# Fitting a nanobody to an Asp23 family protein

The surface covered by this nanobody combines a helical stretch, neighbouring strands and parts of nearby loops. It belongs to the target, an Asp23 family protein from Pseudonocardia with a cell envelope-related function, and the sequence shown may be just one domain. All structures and binding outcomes here are computed, and none comes from an experiment.

Target sequence: MARVIFGDAAVARIAAAVAAEVPGVESLRPDLSQALLGLVGAEPVRGATAAVREGRAEVVLTVVTTLGHNPRDLCVAVQRAVAERLRRETGLVATVTVTVADILL

Starting nanobody: QVQLQESGGGLVQPGGSLRLSCIASGRTLSDFIVGWFRQVPGKERTFVSGIKPGDDSTYYVNSVKGRFTISRDRAKNTVYLQMNSLKPEDTAVYYCAALYLPTLKDYWGQGTQVTVSS

Predicted structure:
Amino acid sequence: MARVIFGDAAVARIAAAVAAEVPGVESLRPDLSQALLGLVGAEPVRGATAAVREGRAEVVLTVVTTLGHNPRDLCVAVQRAVAERLRRETGLVATVTVTVADILL
Amino acid sequence: QVQLQESGGGLVQPGGSLRLSCIASGRTLSDFIVGWFRQVPGKERTFVSGIKPGDDSTYYVNSVKGRFTISRDRAKNTVYLQMNSLKPEDTAVYYCAALYLPTLKDYWGQGTQVTVSS
Repeated sequence: MARVIFGDAAVARIAAAVAAEVPGVESLRPDLSQALLGLVGAEPVRGATAAVREGRAEVVLTVVTTLGHNPRDLCVAVQRAVAERLRRETGLVATVTVTVADILL
Repeated sequence: QVQLQESGGGLVQPGGSLRLSCIASGRTLSDFIVGWFRQVPGKERTFVSGIKPGDDSTYYVNSVKGRFTISRDRAKNTVYLQMNSLKPEDTAVYYCAALYLPTLKDYWGQGTQVTVSS
């Protein structure tokens, strides 16, 4: 019996919150595909999208960092933090894709 | 895997019409949200119009509403953008994009130039 079923928006909100906590993440940025998601009534979550099915989650995050952080290391840190939190809080196995959209000075 | 190819762009006078085509290979577009975006050099790509999977409901930005019509031909695996009453501000590179909701993978074409000039 499922006590809680986590939807796309709830997973995206968790992912965004966790990503924002990772050192080196300055902010999250919307991407162009979010305009298409609006057509199907998806609740907008800034810089995070998720698709949940059968115990798994596909998560896409777009982040902004600052000079002085290695983008590859940052992406790995965000991926690990988000996947771990989603498993702990939701039981979902997540595939997390992280894009660095900008590096601020 | 999906590959998208836009066509139908060109040079047209103000008030003229063009029909853009977005032909897909690899997978049927019937299961995708498909949209058109446009980009003026030096500016960010912006949304123009979209069509939903299933019921083919459509959406348009206000600046093209009443002038542009998006449609889908499932037999040809093609999405069209009919552009009527074209204005100089419609000049841009037009890109087709498709989003597959179950995986959130998006696919983009290479773009087709539309130029509206006297």

Residues are numbered sequentially along each chain, not by an antibody scheme. Every substitution is in the binder, and each round builds on, and is compared with, the best design so far. The starting design has no reliably predicted placement on the target.

## The CDR loops

Q: What happens in round 1, with I51V in CDR2 and L101I and T103S in CDR3?

A: The variant ranks about the same and is not kept. In its model, binder Ile101 rests on target Val40, binder Val51 grazes target Leu39, and binder Ser103 makes no lasting contact. These conservative swaps change the chemistry little.

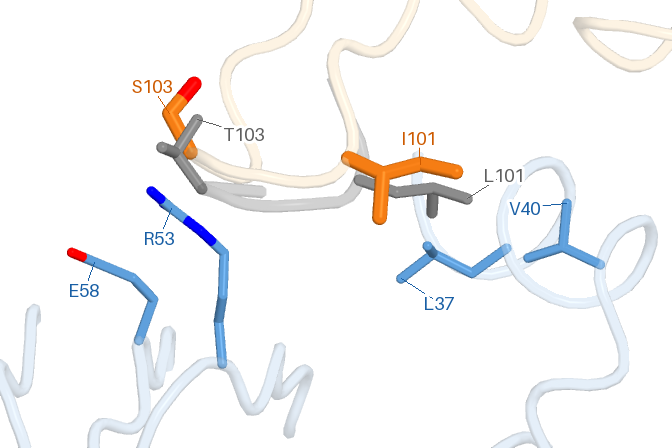
L101I and T103S beside target Leu37, Val40, Arg53 and Glu58, with old side chains gray, new ones orange and target residues blue. Dashes in these pictures mark polar contacts in a single prediction; only those that persist from model to model count as bonds in the text.

Q: How does round 2 fare, combining I33T in CDR1 with K52N and L101F?

A: It is predicted to bind worse. Neither it nor the starting design docks reliably, so contacts cannot explain the difference.

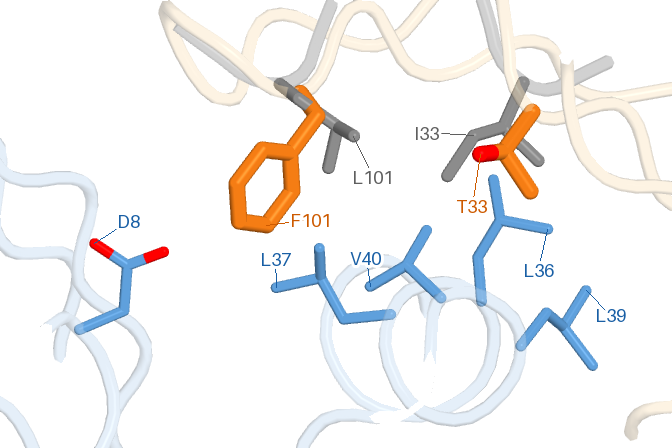
L101F and I33T with target Asp8, Leu36, Leu37, Leu39 and Val40.

Q: What about K52N and L101F alone, in round 3?

A: This pair also ranks lower than the start, again without a dependable placement. The previous drop therefore cannot simply be blamed on I33T.

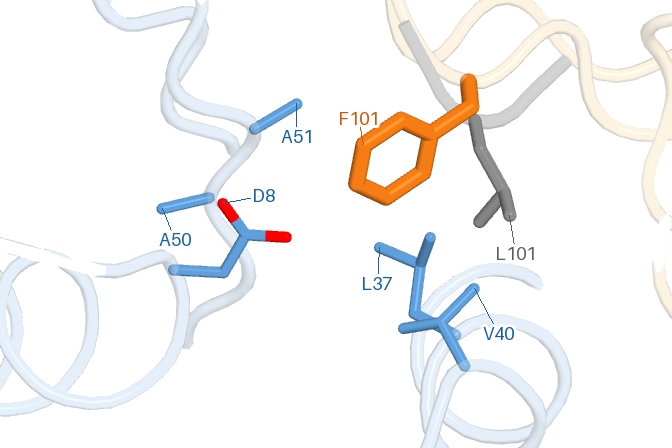
L101F with target Asp8, Leu37, Val40, Ala50 and Ala51.

Q: Round 4 makes L99Y and D106L in CDR3. What follows?

A: The design is predicted to bind far better, and both substitutions are carried forward. A defined complex emerges, with binder Tyr99 against Ser33, Leu36 and Leu37 of the target helix, and binder Leu106 against the same serine. A broad ring and the replacement of a charge by hydrocarbon plausibly suit this leucine-rich surface, though their shares cannot be separated.

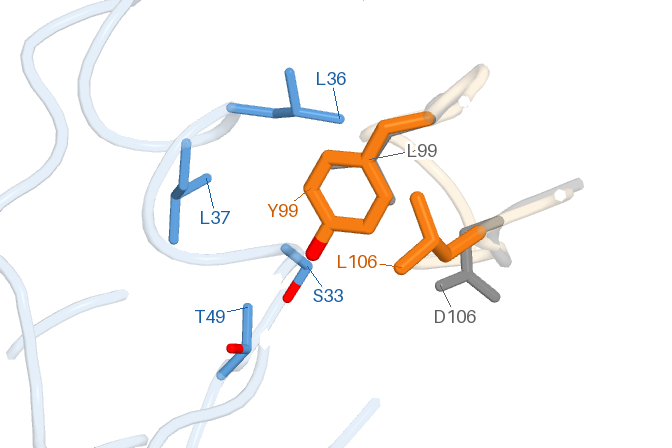
L99Y and D106L with target Ser33, Leu36, Leu37 and Thr49.

Q: How do K52N, D55G and L101F perform in round 5?

A: They come out ahead in the prediction and are all kept. Binder Leu101 reached only target Val40, whereas Phe101 also meets target Asp8, Leu37, Ala42 and Ala51, suggesting that the ring fills more space between helix and strand. Binder Asn52 retains target Leu39 but gives up the lysine's contact with Val40, and position 55 makes no stable contact either way. Binder Leu104 gains target Val59, while binder Tyr99 loses target Leu37. The contrast with round 3 may reflect the new CDR3 background or D55G.

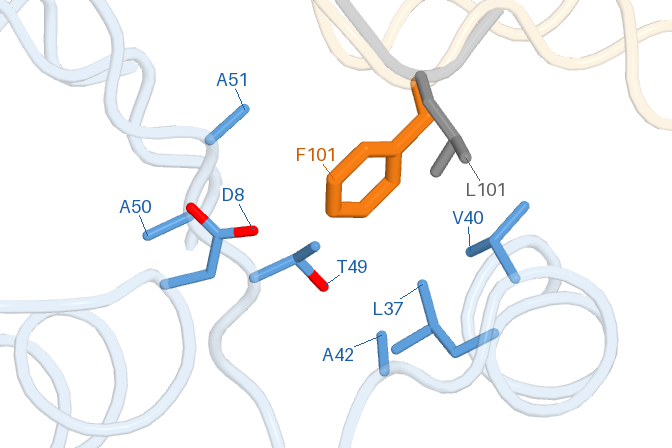
L101F with target Asp8, Leu37, Val40, Ala42 and Ala51.

## The strands and the target's Leu39

Q: What do G50L in CDR2 and L104M in CDR3 do in round 6?

A: The variant ranks far lower and no longer docks convincingly. Binder Leu104 had covered target Thr49, Ala50, Ala51, Glu58, Val59 and Val60 on the strands, while binder Gly50 only brushed target Leu39. Flexible methionine may fit the strands less snugly, or the added leucine may crowd its surroundings.

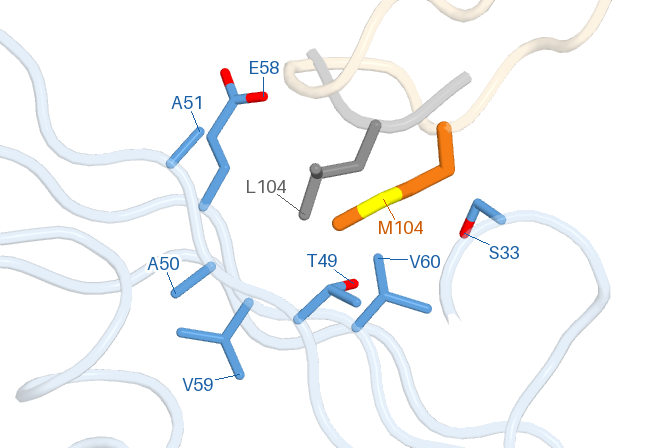
L104M with target Thr49, Ala50, Ala51, Glu58, Val59 and Val60.

Q: Where does round 7 land, with G35M in CDR1 and P53R and Y59L in CDR2?

A: It falls far behind in the prediction, with no trustworthy placement. Binder Gly35 and Tyr59 had only skimmed target Leu36 and Leu39, respectively, and binder Pro53 had no lasting contact. Such light contacts explain little, although methionine might strain the nanobody where glycine sat.

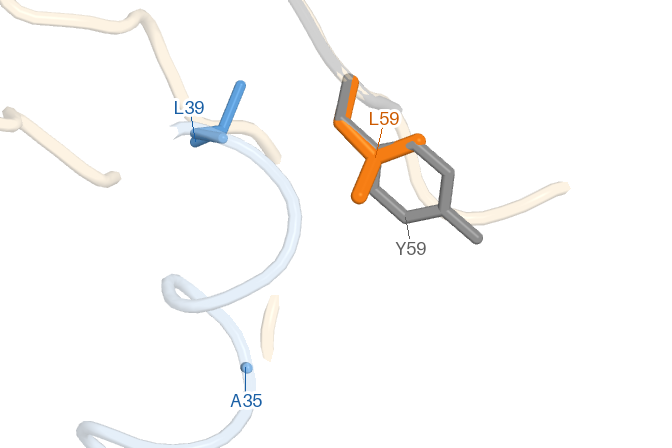
Y59L, laid onto the earlier design's pose, with target Ala35 and Leu39.

Q: And round 8, with Y59P, Y99M and L104A?

A: Predicted binding is much worse, and the placement becomes uncertain. The binder loses the Tyr99 ring from target Ser33 and Leu36, and most of the Leu104 side chain from the strands. Proline could also distort the binder's backbone where Tyr59 grazed target Leu39. Any of these might contribute.

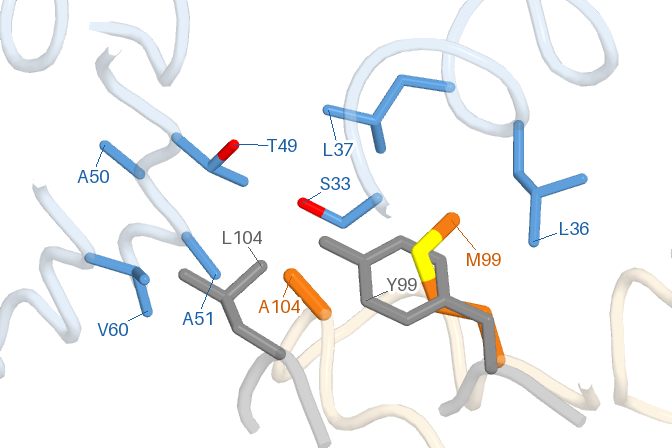
L104A and Y99M with target Ser33, Leu36, Leu37, Thr49, Ala51 and Val60.

Q: What comes of I33T, P53A and G54S in round 9?

A: The design ranks higher and becomes the best design so far. Binder Thr33 covers target Leu36, Leu39 and Val40 just as isoleucine did, and binder positions 53 and 54 still have no persistent contact. Elsewhere, binder Tyr99 regains target Leu37 and binder Leu106 picks up target Leu32. The loops may settle differently, but no single substitution can take the credit.

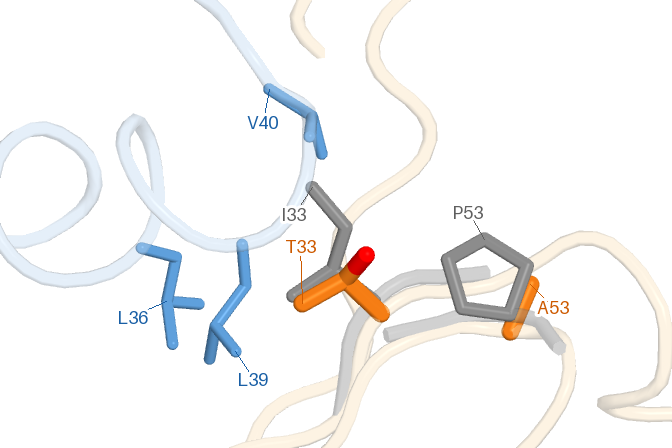
I33T and P53A with target Leu36, Leu39 and Val40.

Q: Round 10 brings G35I, Y59K and F101N. How does it compare?

A: It is predicted to bind far worse and has no reliable pose. Small, polar asparagine probably cannot replace binder Phe101 among target Leu37, Val40, Ala42 and Ala51. The round also puts a charge where binder Tyr59 now leans on target Leu39, and bulk where binder Gly35 skimmed target Leu36.

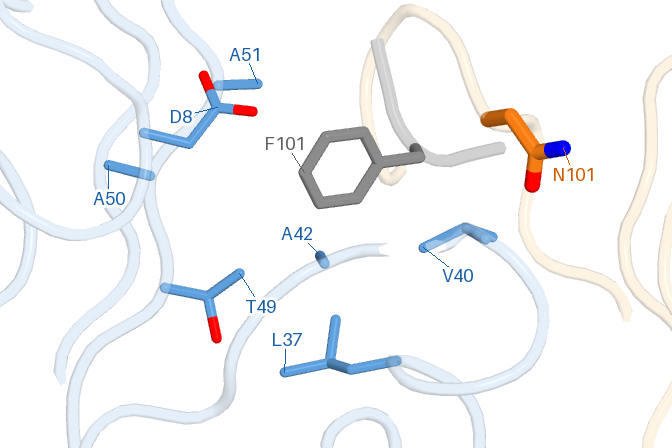
F101N, laid onto the earlier design's pose, with target Asp8, Leu37, Val40, Ala42 and Ala51.

Q: What is the effect of G50A, Y59I and L106S in round 11?

A: The variant ranks much lower. Binder Ser106 loses the leucine's hold on target Leu32 and Ser33, a plausible cost of a short, polar side chain. Binder Ile59 still meets target Leu39, and binder Ala50 stays in light contact with target Leu36 and Leu39. Binder Thr33, Asn52 and Phe101 also lose target Val40, Leu39 and Asp8, respectively.

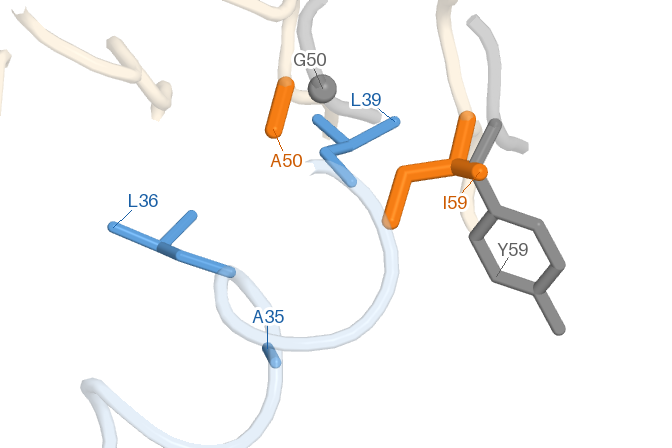
Y59I and G50A with target Ala35, Leu36 and Leu39.

## CDR3 along the helix

Q: How do Y99I and P102F fare in round 12?

A: They come out well behind in the prediction, leaving no settled pose. Isoleucine is hydrophobic but lacks the flat face that binder Tyr99 laid on target Ser33, Leu36 and Leu37. Binder Pro102 only brushed target Ala51, Arg53 and Glu58, but may have helped shape the loop.

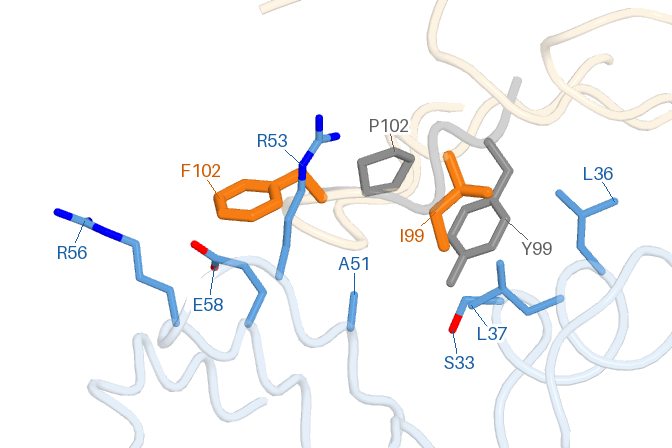
Y99I and P102F with target Ser33, Leu36, Leu37, Ala51, Arg53 and Glu58.

Q: What do S57I, Y99E and T103N yield in round 13?

A: The design ranks far lower, and its position on the target is unclear. Binder Ser57 and Thr103 had only glancing contacts with target Leu39 and Glu58, respectively. The likelier problem is binder Glu99, which brings a charge to a site lined by target leucines.

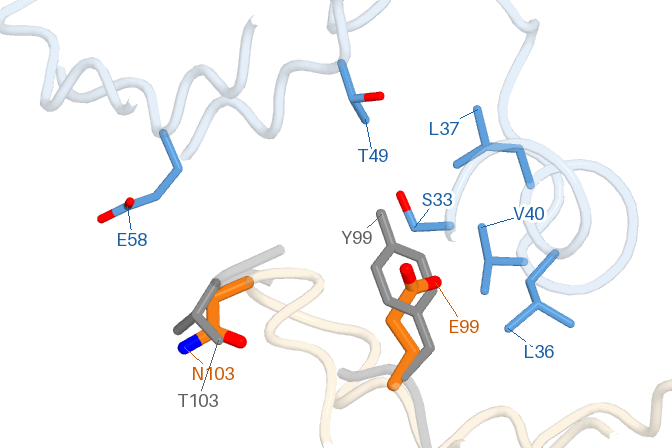
Y99E and T103N, laid onto the earlier design's pose, with target Ser33, Leu36, Leu37 and Glu58.

Q: Round 14 restores starting residues through Y99L, F101L and L106D. What results?

A: It is predicted to bind much worse and, like the start, lacks a reliable placement. The binder gives up both CDR3 rings and the leucine against target Leu32 and Ser33. The retained CDR1 and CDR2 substitutions appear unable to compensate.

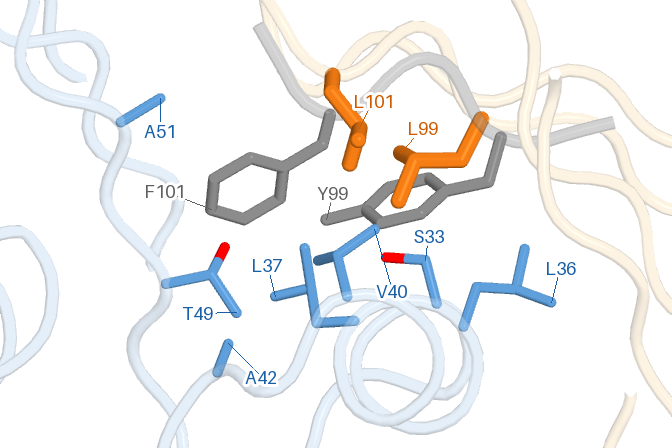
F101L and Y99L with target Ser33, Leu36, Leu37, Val40, Ala42 and Ala51.

Q: What about V34G, Y99D and P102K in round 15?

A: The variant lands far behind in the prediction, without a credible pose. Aspartate probably suits target Leu36 and Leu37 poorly compared with binder Tyr99. Binder Val34 and Pro102 made only faint contacts, but replacing them could loosen the nanobody's own structure.

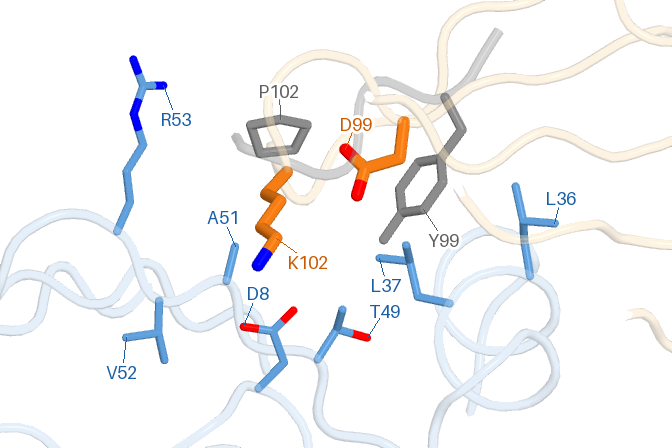
Y99D and P102K with target Asp8, Leu36, Leu37, Ala51 and Arg53.

## Where helix meets strands

Q: How does round 16 turn out, with V34A, N52V and F101Y?

A: It ranks far lower. Binder Tyr101 forms hydrogen bonds to target Asp8 and the backbone of Ala50, and keeps target Leu37 and Val40, but loses the phenylalanine's packing against Ala42 and Ala51. The hydrogen bonds may not repay the cost of burying a hydroxyl. However, binder Ala34 and Val52 could also contribute, despite keeping their predecessors' contacts.

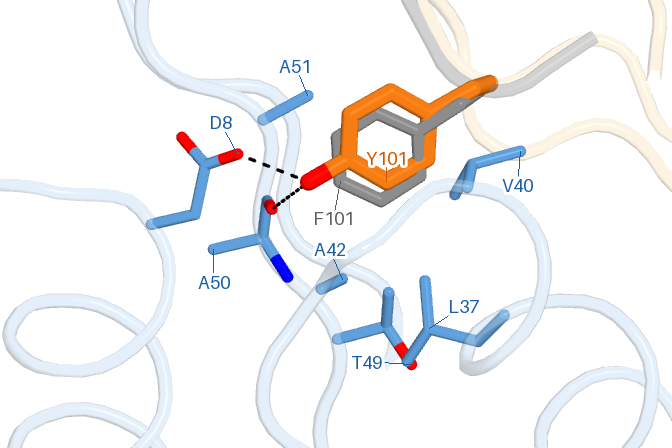
F101Y with target Asp8, Leu37, Val40, Ala42, Ala50 and Ala51.

Q: What do Y59I and Y99K do in round 17?

A: The pair is predicted to bind worse. Binder Lys99 hydrogen-bonds to target Ser33 but leaves Leu36 and Leu37, apparently a poor trade for the ring. Binder Ile59 keeps target Leu39. Binder Phe101 gains target Leu36 and loses Asp8, while binder Thr33 and Phe37 lose target Val40 and Leu36, respectively.

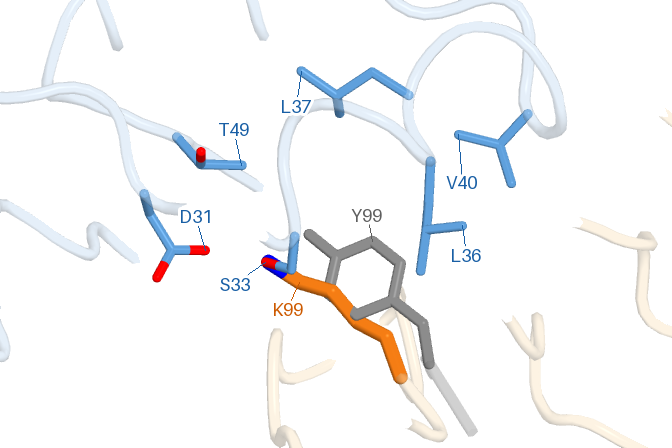
Y99K with target Ser33, Leu36, Leu37 and Val40.

Q: Where do I51M, Y59M and L104H leave round 18?

A: Far behind in the prediction. Binder His104 keeps only target Thr49 and Ala51 from the leucine's strand patch, suggesting that a polar ring fits it badly. Binder Met59 adds target Gly38 to Leu39, and binder Met51 still just grazes that leucine. Binder Phe101 slips off target Asp8 and Ala51, and binder Thr33 off target Val40.

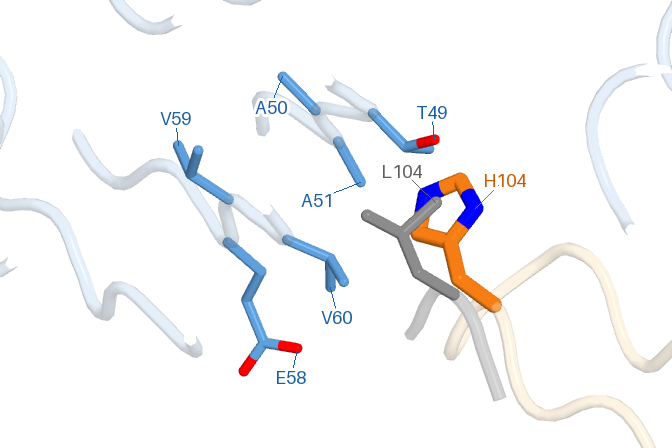
L104H with target Thr49, Ala50, Ala51, Glu58, Val59 and Val60.

Q: What happens with T103Y and L104G in round 19?

A: The design ranks much lower and cannot be placed with confidence. Glycine removes the binder side chain that covered the target strands, probably the main loss. Tyrosine also adds bulk where binder Thr103 only skimmed target Glu58.

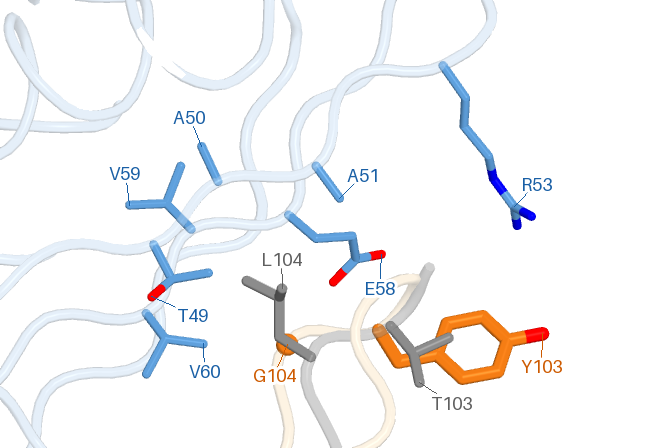
L104G and T103Y with target Thr49, Ala51, Arg53, Glu58, Val59 and Val60.

## The whole interface

The best design overall comes from round 9. It carries I33T, K52N, P53A, G54S, D55G, L99Y, L101F and D106L, is predicted to bind far better than the start, and has a confidently modelled interface.

Its sequence: QVQLQESGGGLVQPGGSLRLSCIASGRTLSDFTVGWFRQVPGKERTFVSGINASGDSTYYVNSVKGRFTISRDRAKNTVYLQMNSLKPEDTAVYYCAAYYFPTLKLYWGQGTQVTVSS

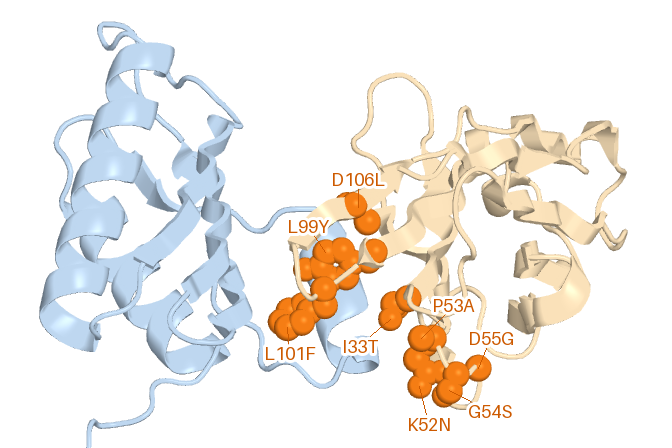
The whole final complex, with the target pale blue, the binder pale orange and side chains that differ from the start as orange spheres.

The predictions favor broad, mostly hydrophobic coverage by CDR3. Binder position 99 suits tyrosine against target Ser33, Leu36 and Leu37, and position 101 suits phenylalanine between helix and strand. Leucine is favored at binder position 104, over the strands, and at 106, against target Leu32 and Ser33.

Around this core, binder Thr33, Asn52 and Tyr59 cover target Leu39. In the binder's framework, Phe37, Arg45, Phe47 and Trp108 together cover target Leu32, Ala35 and Leu36, while Glu44 forms a salt bridge with target Arg29. These framework residues were never varied, so their importance is untested.

The predictions argue against charged or aliphatic residues at binder position 99, against replacing Leu104 or Tyr59, against polar residues at 101 and 106, and against enlarging Gly35 or Gly50. Because substitutions always came in groups, each preference is an inference. Taken together, they favor keeping close nonpolar packing on this target over trading it for hydrogen bonds.